# A minibinder for a bacterial nucleotidyltransferase domain

A phenylalanine stands out at this site on a bacterial nucleotidyltransferase domain-containing protein. It follows a proline and a histidine in a loop, with acidic side chains and a proline-glycine stretch nearby. A 73-residue minibinder meets this surface with two helices. Every structure and binding effect here is computed, not measured.

Target: MASIDLPANTAATLRNVLSLYSEVEEAIIFGSRALGNAKPGSDIDCALSGRRLNQKLVAKIQQHLEEDTLIPHFIDCVHLESIGNPELINHIRRHGLVFYRAEAWQRLQK

Starting binder: SPAKKRAIRKLKKKLLITAGLIIQVKMQNSGSEEEKRLLEDYFEIFKKTIRKLRDLGDDVSEFERMLKFLESN

Structure prediction before any mutation:
Amino acid sequence: MASIDLPANTAATLRNVLSLYSEVEEAIIFGSRALGNAKPGSDIDCALSGRRLNQKLVAKIQQHLEEDTLIPHFIDCVHLESIGNPELINHIRRHGLVFYRAEAWQRLQK
Amino acid sequence: SPAKKRAIRKLKKKLLITAGLIIQVKMQNSGSEEEKRLLEDYFEIFKKTIRKLRDLGDDVSEFERMLKFLESN
Repeated sequence: MASIDLPANTAATLRNVLSLYSEVEEAIIFGSRALGNAKPGSDIDCALSGRRLNQKLVAKIQQHLEEDTLIPHFIDCVHLESIGNPELINHIRRHGLVFYRAEAWQRLQK
Repeated sequence: SPAKKRAIRKLKKKLLITAGLIIQVKMQNSGSEEEKRLLEDYFEIFKKTIRKLRDLGDDVSEFERMLKFLESN
């Protein structure tokens, strides 16, 4: 099973921020960090999914991560259900690694 | 432009945050492979961020001196 290539503190902060937005039901890491070939300093590519999630809220979450956390990485958040590029959709489906599920997160916090 | 000024402020904040993280990791001084990977990651982010700031036309000399200090300590 491929592991997600993120420093532990970065992963924890990212999950904590995502948990503040109930509209985010699932987050998938994709790109080089999901493929296992990330170079030092590579961006974090993250697809967010949820029945009540929209692109405007995804942009707000990205801004929160960039402006109100100590995460040094550049983070690119996309709204999964709004992706129109079929090659990107296929990449995420084949190689994406589920990073966060709201339901599972809530059980761990108990 | 207002958008350019916001972008510059954002990049400068990232440089200060990343410098602080580099210092924090160096103070732990564990010598572990994880520590080495974190430092490589943070230094590459720092250098990339300087490049972005320079591309916006801002003075990066303070941050270039900071990078040299961080690399030598």

Binder helix 1 runs past target E66 and E67 and along the loop from L70 to F74. Helix 2 shares that loop and also reaches target D5, P7, R33 and P40 to D43. Each design is built on the running best, initially the starting binder, and its changes are dropped unless it takes that place.

## I17F

The I17F variant is predicted to bind less tightly than the running best. Binder I17, in helix 1, rests against target L70. The phenylalanine keeps that contact and reaches P72, but binder K14 loses its hydrogen bond to the target H73 backbone. The larger ring may disturb its neighbour's fit.

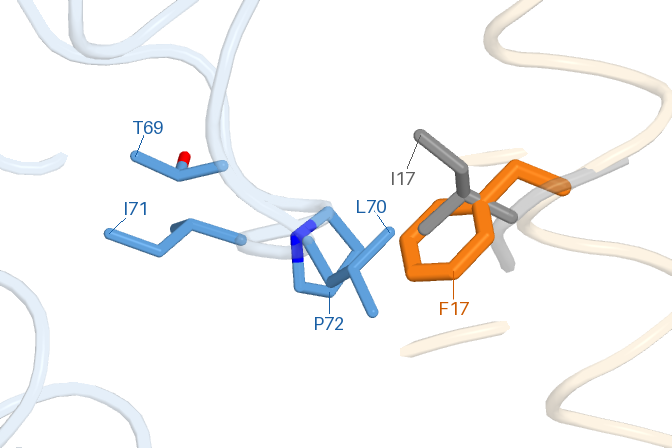
I17F beside target L70 and P72, with the old side chain gray, the new one orange and target residues blue. These views use one predicted model apiece and draw its polar contacts as dashes; the discussion ignores those that don't recur across predictions.

## E40Q

We can expect E40Q to make binding neither stronger nor weaker. In helix 2, glutamate and glutamine both lie against target P40. That contact seems to need no charge, and E40 stays.

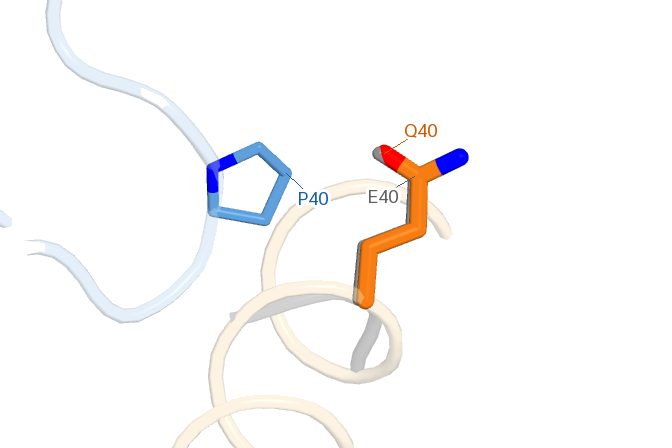
E40Q beside target P40.

## R6Q and K10E

The sequence containing R6Q and K10E binds more loosely in the model. In helix 1, R6 forms a salt bridge with target E67, and K10 with E66. Q6 only grazes E67, while E10 brings a negative charge up against it. Lost attraction and new repulsion could both contribute.

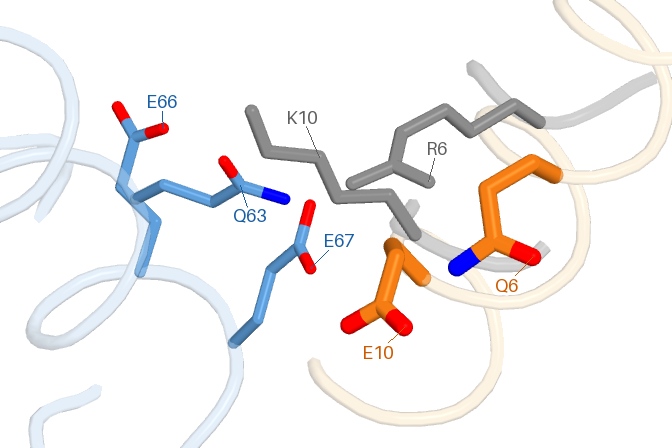
R6Q and K10E near target Q63, E66 and E67.

## R6Y and E44R

With R6Y and E44R, the design is a far weaker predicted binder. Y6 lies against target E67, trading the salt bridge for a hydrogen bond. In helix 2, R44 keeps the glutamate's contact with target P40 but puts a positive charge near target K39. Binder D41 also gains contact with P40 and loses its salt bridge to target R33. The charge pairing looks poorer on both helices, so neither change can be singled out.

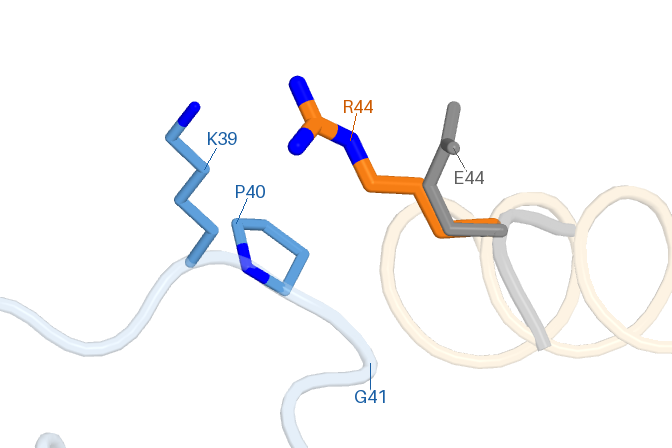
E44R beside target K39, P40 and G41.

## K13H and R37N

For K13H with R37N, the computed verdict is a loss. Binder K13, in helix 1, donates a hydrogen bond to the target E67 backbone, while the shorter histidine scarcely reaches that residue. In helix 2, N37 gives up the salt bridge to target D5 and finds no stable partner. Either position may miss its long, basic side chain.

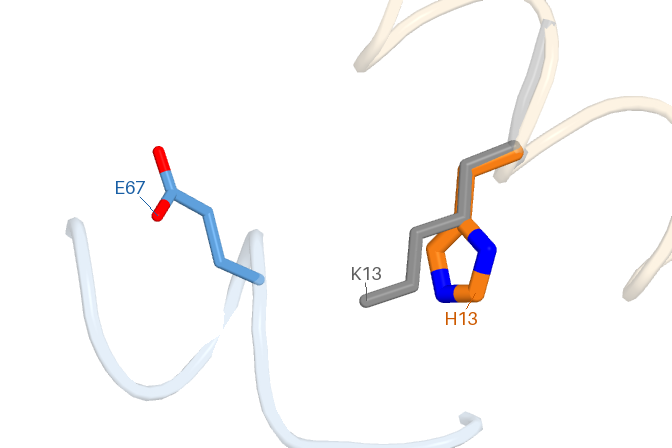
K13H near target E67.

## K14F and T49F

The K14F and T49F variant is predicted to bind far less tightly. Binder K14 hydrogen-bonds to the backbone of target P72 and H73 and leans on F74, which T49 just brushes from helix 2. The variant cannot be placed reliably, so its contacts are unknown. Phenylalanine cannot donate the lysine's hydrogen bonds, and the added rings may crowd F74.

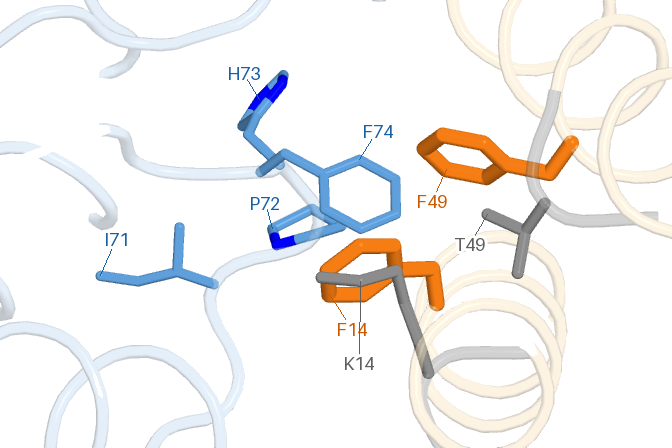
K14F and T49F around target I71 to F74.

## Y42I and I45M

We can expect Y42I with I45M to make binding much weaker. In helix 2, Y42 covers target P72, and I45 fits against G41, P72 and H73. No dependable binding arrangement emerges for the variant. Both replacements are hydrophobic, which suggests that shape matters here too.

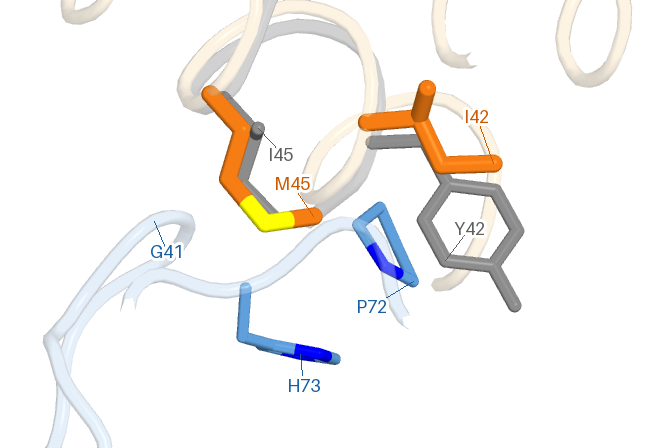
Y42I and I45M near target G41, P72 and H73.

## Y42S and K48W

The sequence containing Y42S and K48W binds far more loosely in the model. Serine removes the ring over target P72. Tryptophan replaces a helix 2 lysine that bonds to the target G41 backbone, pairs with D43 and lies along F74. The variant's placement is uncertain, and either loss could be responsible.

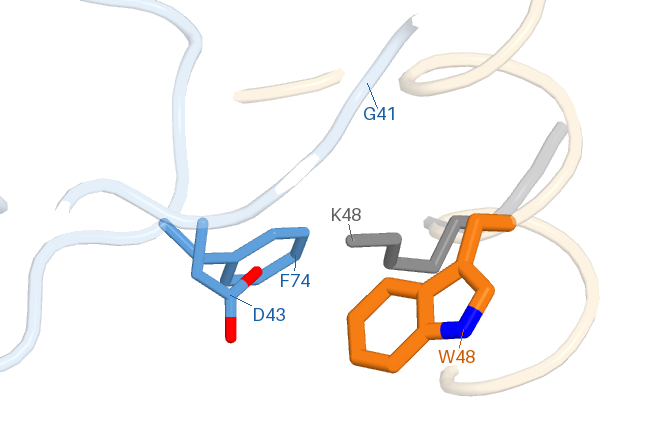
K48W laid onto the earlier design's pose, near target G41, D43 and F74.

## L11V and Y42I

With L11V and Y42I, the design is a weaker predicted binder. Binder L11, in helix 1, touches target F74, and Y42 touches P72, but neither smaller replacement holds a contact. The salt bridge from binder K10 to target E66 also goes. The shorter side chains apparently fall short of the loop.

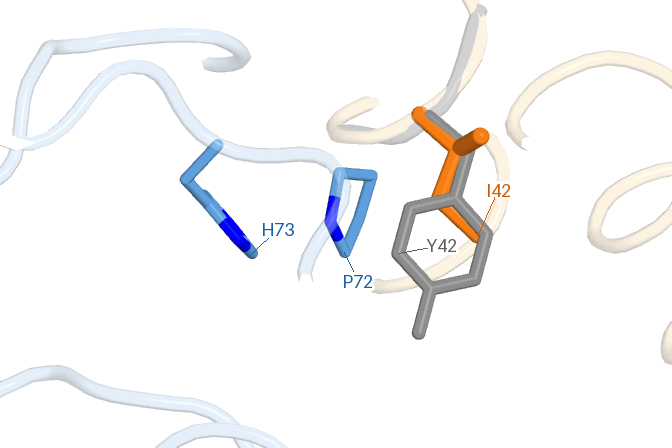
Y42I near target P72 and H73.

## K14E

For K14E, the computed verdict is a large loss. Glutamate cannot replace the lysine's hydrogen bonds to the backbone of target P72 and H73, and its charge would be unwelcome beside carbonyl oxygens. With no trustworthy placement this remains an inference, but a need for a donor also fits the design containing K14F.

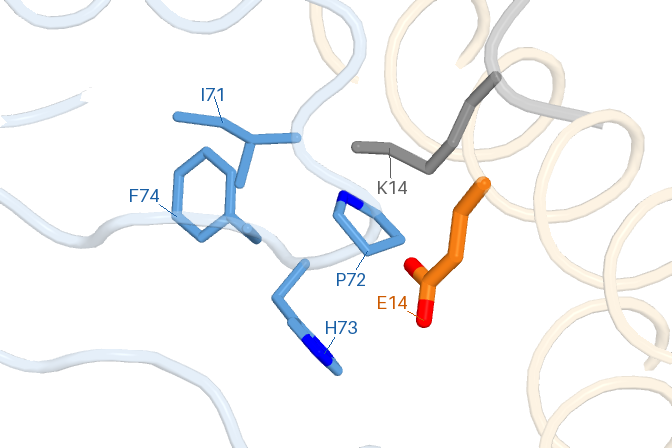
K14E near target I71 to F74.

## K13R

The K13R variant is predicted to bind more tightly. The lysine bonds only to the target E67 backbone, whereas arginine bonds to the backbone of E66, E67 and T69 and rests against E67. Binder K14 also gains contact with target P72. The broad guanidinium group probably suits this cluster of carbonyls where the target helix ends. This design becomes the running best.

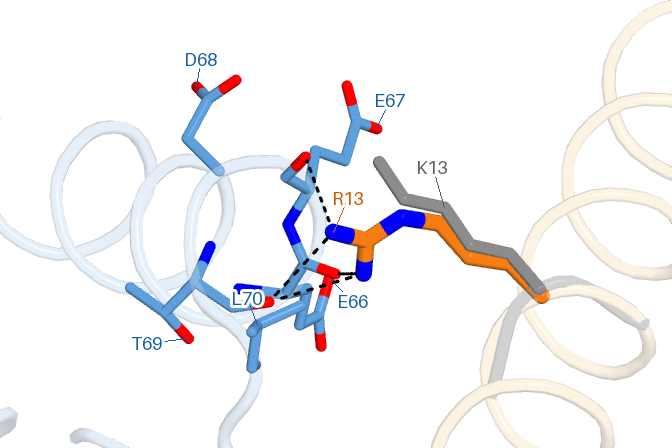
K13R beside target E66 to L70.

## R13H and Y42F

We can expect R13H with Y42F to weaken binding. H13 loses the arginine's backbone bonds and holds no target contact, and binder K14 slips off target P72. F42 still covers P72 as the tyrosine does. The contacts point toward position 13, although a cost from losing the tyrosine hydroxyl cannot be excluded.

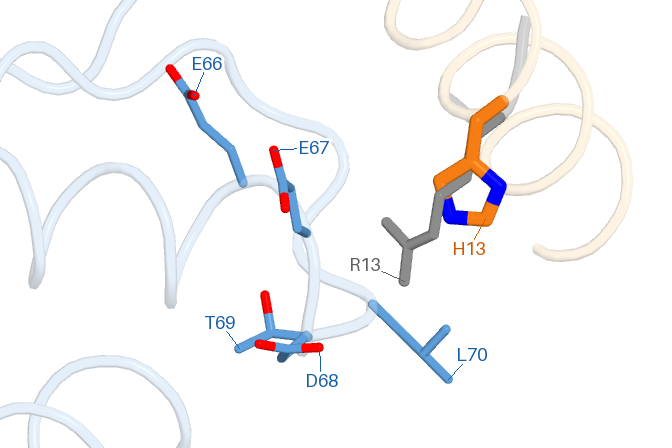
R13H near target E66 to L70.

## I45H

The sequence containing I45H binds far more loosely in the model. Histidine keeps the isoleucine's contacts with target P72 and H73, adds F74 and bonds to the P72 backbone, but leaves G41. Binder I17 gains contact with P72, and Y42 with H73, while binder K10 loses E67 and T49 loses F74, contacts they make in the running best. A flat, polar ring probably fits this spot poorly, despite the new contacts.

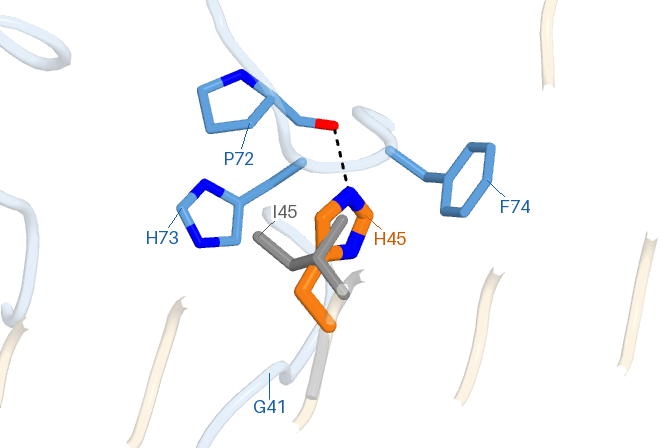
I45H among target G41, P72, H73 and F74.

## Y42E

With Y42E, the design is a far weaker predicted binder. A carboxylate replaces the aromatic ring over target P72, and the binder's position becomes uncertain. Proline rings stack well against aromatic faces, which glutamate cannot offer.

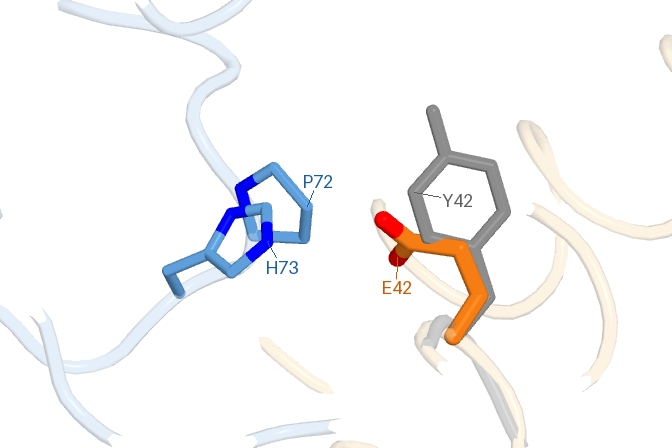
Y42E laid onto the earlier design's pose, near target P72 and H73.

## K48E

For K48E, the computed verdict is a large loss. The salt bridge to target D43 and the hydrogen bond to the G41 backbone disappear, leaving only a glancing contact with F74. Lysine seems well matched here, offering a charged tip to the oxygens and a hydrocarbon stem to the ring.

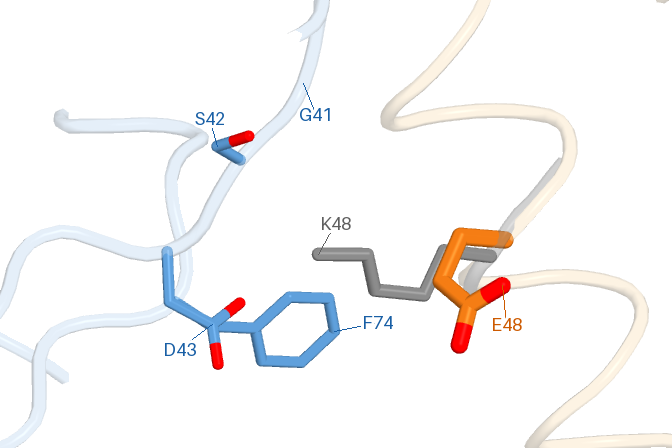
K48E near target G41, S42, D43 and F74.

## Y42Q

The Y42Q variant is predicted to bind far less tightly. Glutamine still touches target P72, so the contacts alone do not explain the drop. Taken with Y42E, it suggests that charge is not the whole problem and that the broad aromatic face matters.

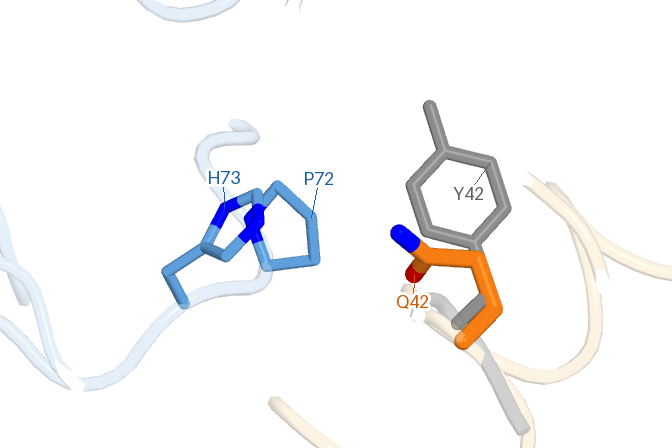
Y42Q beside target P72 and H73.

## D41E and E44A

We can expect D41E with E44A to strengthen binding. In the running best, binder D41 hydrogen-bonds to target H73 and the G41 backbone but lacks the starting design's salt bridge to R33. The longer E41 keeps those bonds, reaches R33 and nestles against P7, P40, G41 and H73. A44 still touches P40. On helix 1, T18 gains contact with target P72, while R6 loses its salt bridge to E67.

The extra reach of E41 is a plausible explanation, though alanine may help by making room, and neither change is tried alone. Both pass into the new running best.

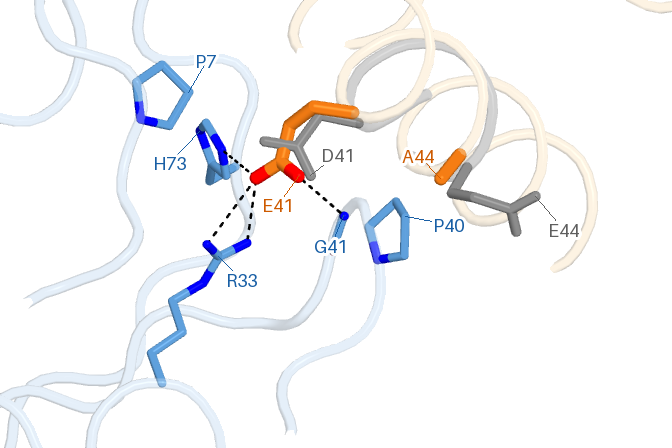
D41E and E44A among target P7, R33, P40, G41 and H73.

## L21S and T49S

The sequence containing L21S and T49S binds far more loosely in the model. Binder L21, in helix 1, rests on target P72, and T49 on F74, but the serines hardly reach either. Removing nonpolar bulk probably leaves these rings less well covered, though the cost cannot be divided between the changes.

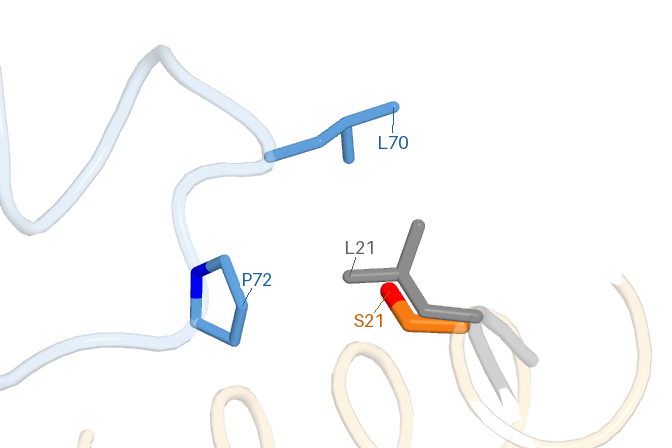
L21S near target L70 and P72.

## The best design

The overall best carries K13R, D41E and E44A. It is predicted to bind far better than the starting binder, with a confidently modelled interface.

Final binder: SPAKKRAIRKLKRKLLITAGLIIQVKMQNSGSEEEKRLLEEYFAIFKKTIRKLRDLGDDVSEFERMLKFLESN

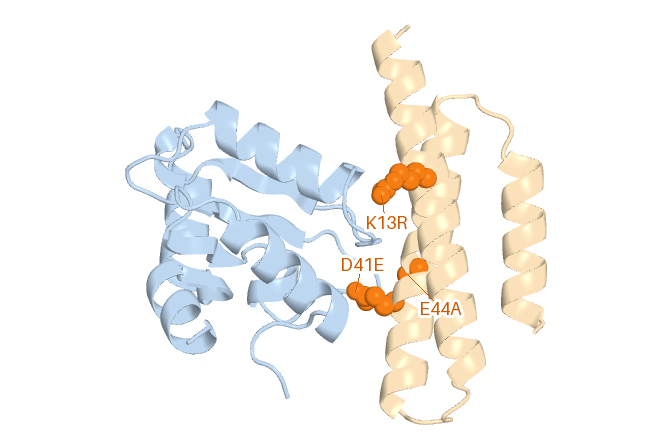
The final complex, with the target pale blue, the binder pale orange and the side chains that differ from the start as orange spheres.

## What this target wants

The predictions favor close nonpolar cover over the target loop from L70 to F74. That means an aromatic ring at binder position 42, with tyrosine best supported, and isoleucine at 17 and 45. Binder L11, L21 and T49 complete the cover, although their evidence comes from paired changes.

Around that patch, they favor long, basic side chains on the binder: R13 for the backbone of target E66, E67 and T69, K14 for the backbone of P72 and H73, and K48 for G41 and D43. Binder K10 and R37, changed only in pairs, meet the acidic E66, E67 and D5. Opposite target R33 and H73, the preferred combination is glutamate at 41 with alanine at 44, while position 40 accepts glutamate or glutamine.

The predictions disfavor acids at binder positions 14 and 48, polar nonaromatic side chains at 42, phenylalanine at 17 and histidine at 45. Less directly, they argue against histidine at 13, like charges near target E67 or K39, and trimming the side chains that cover P72 and F74.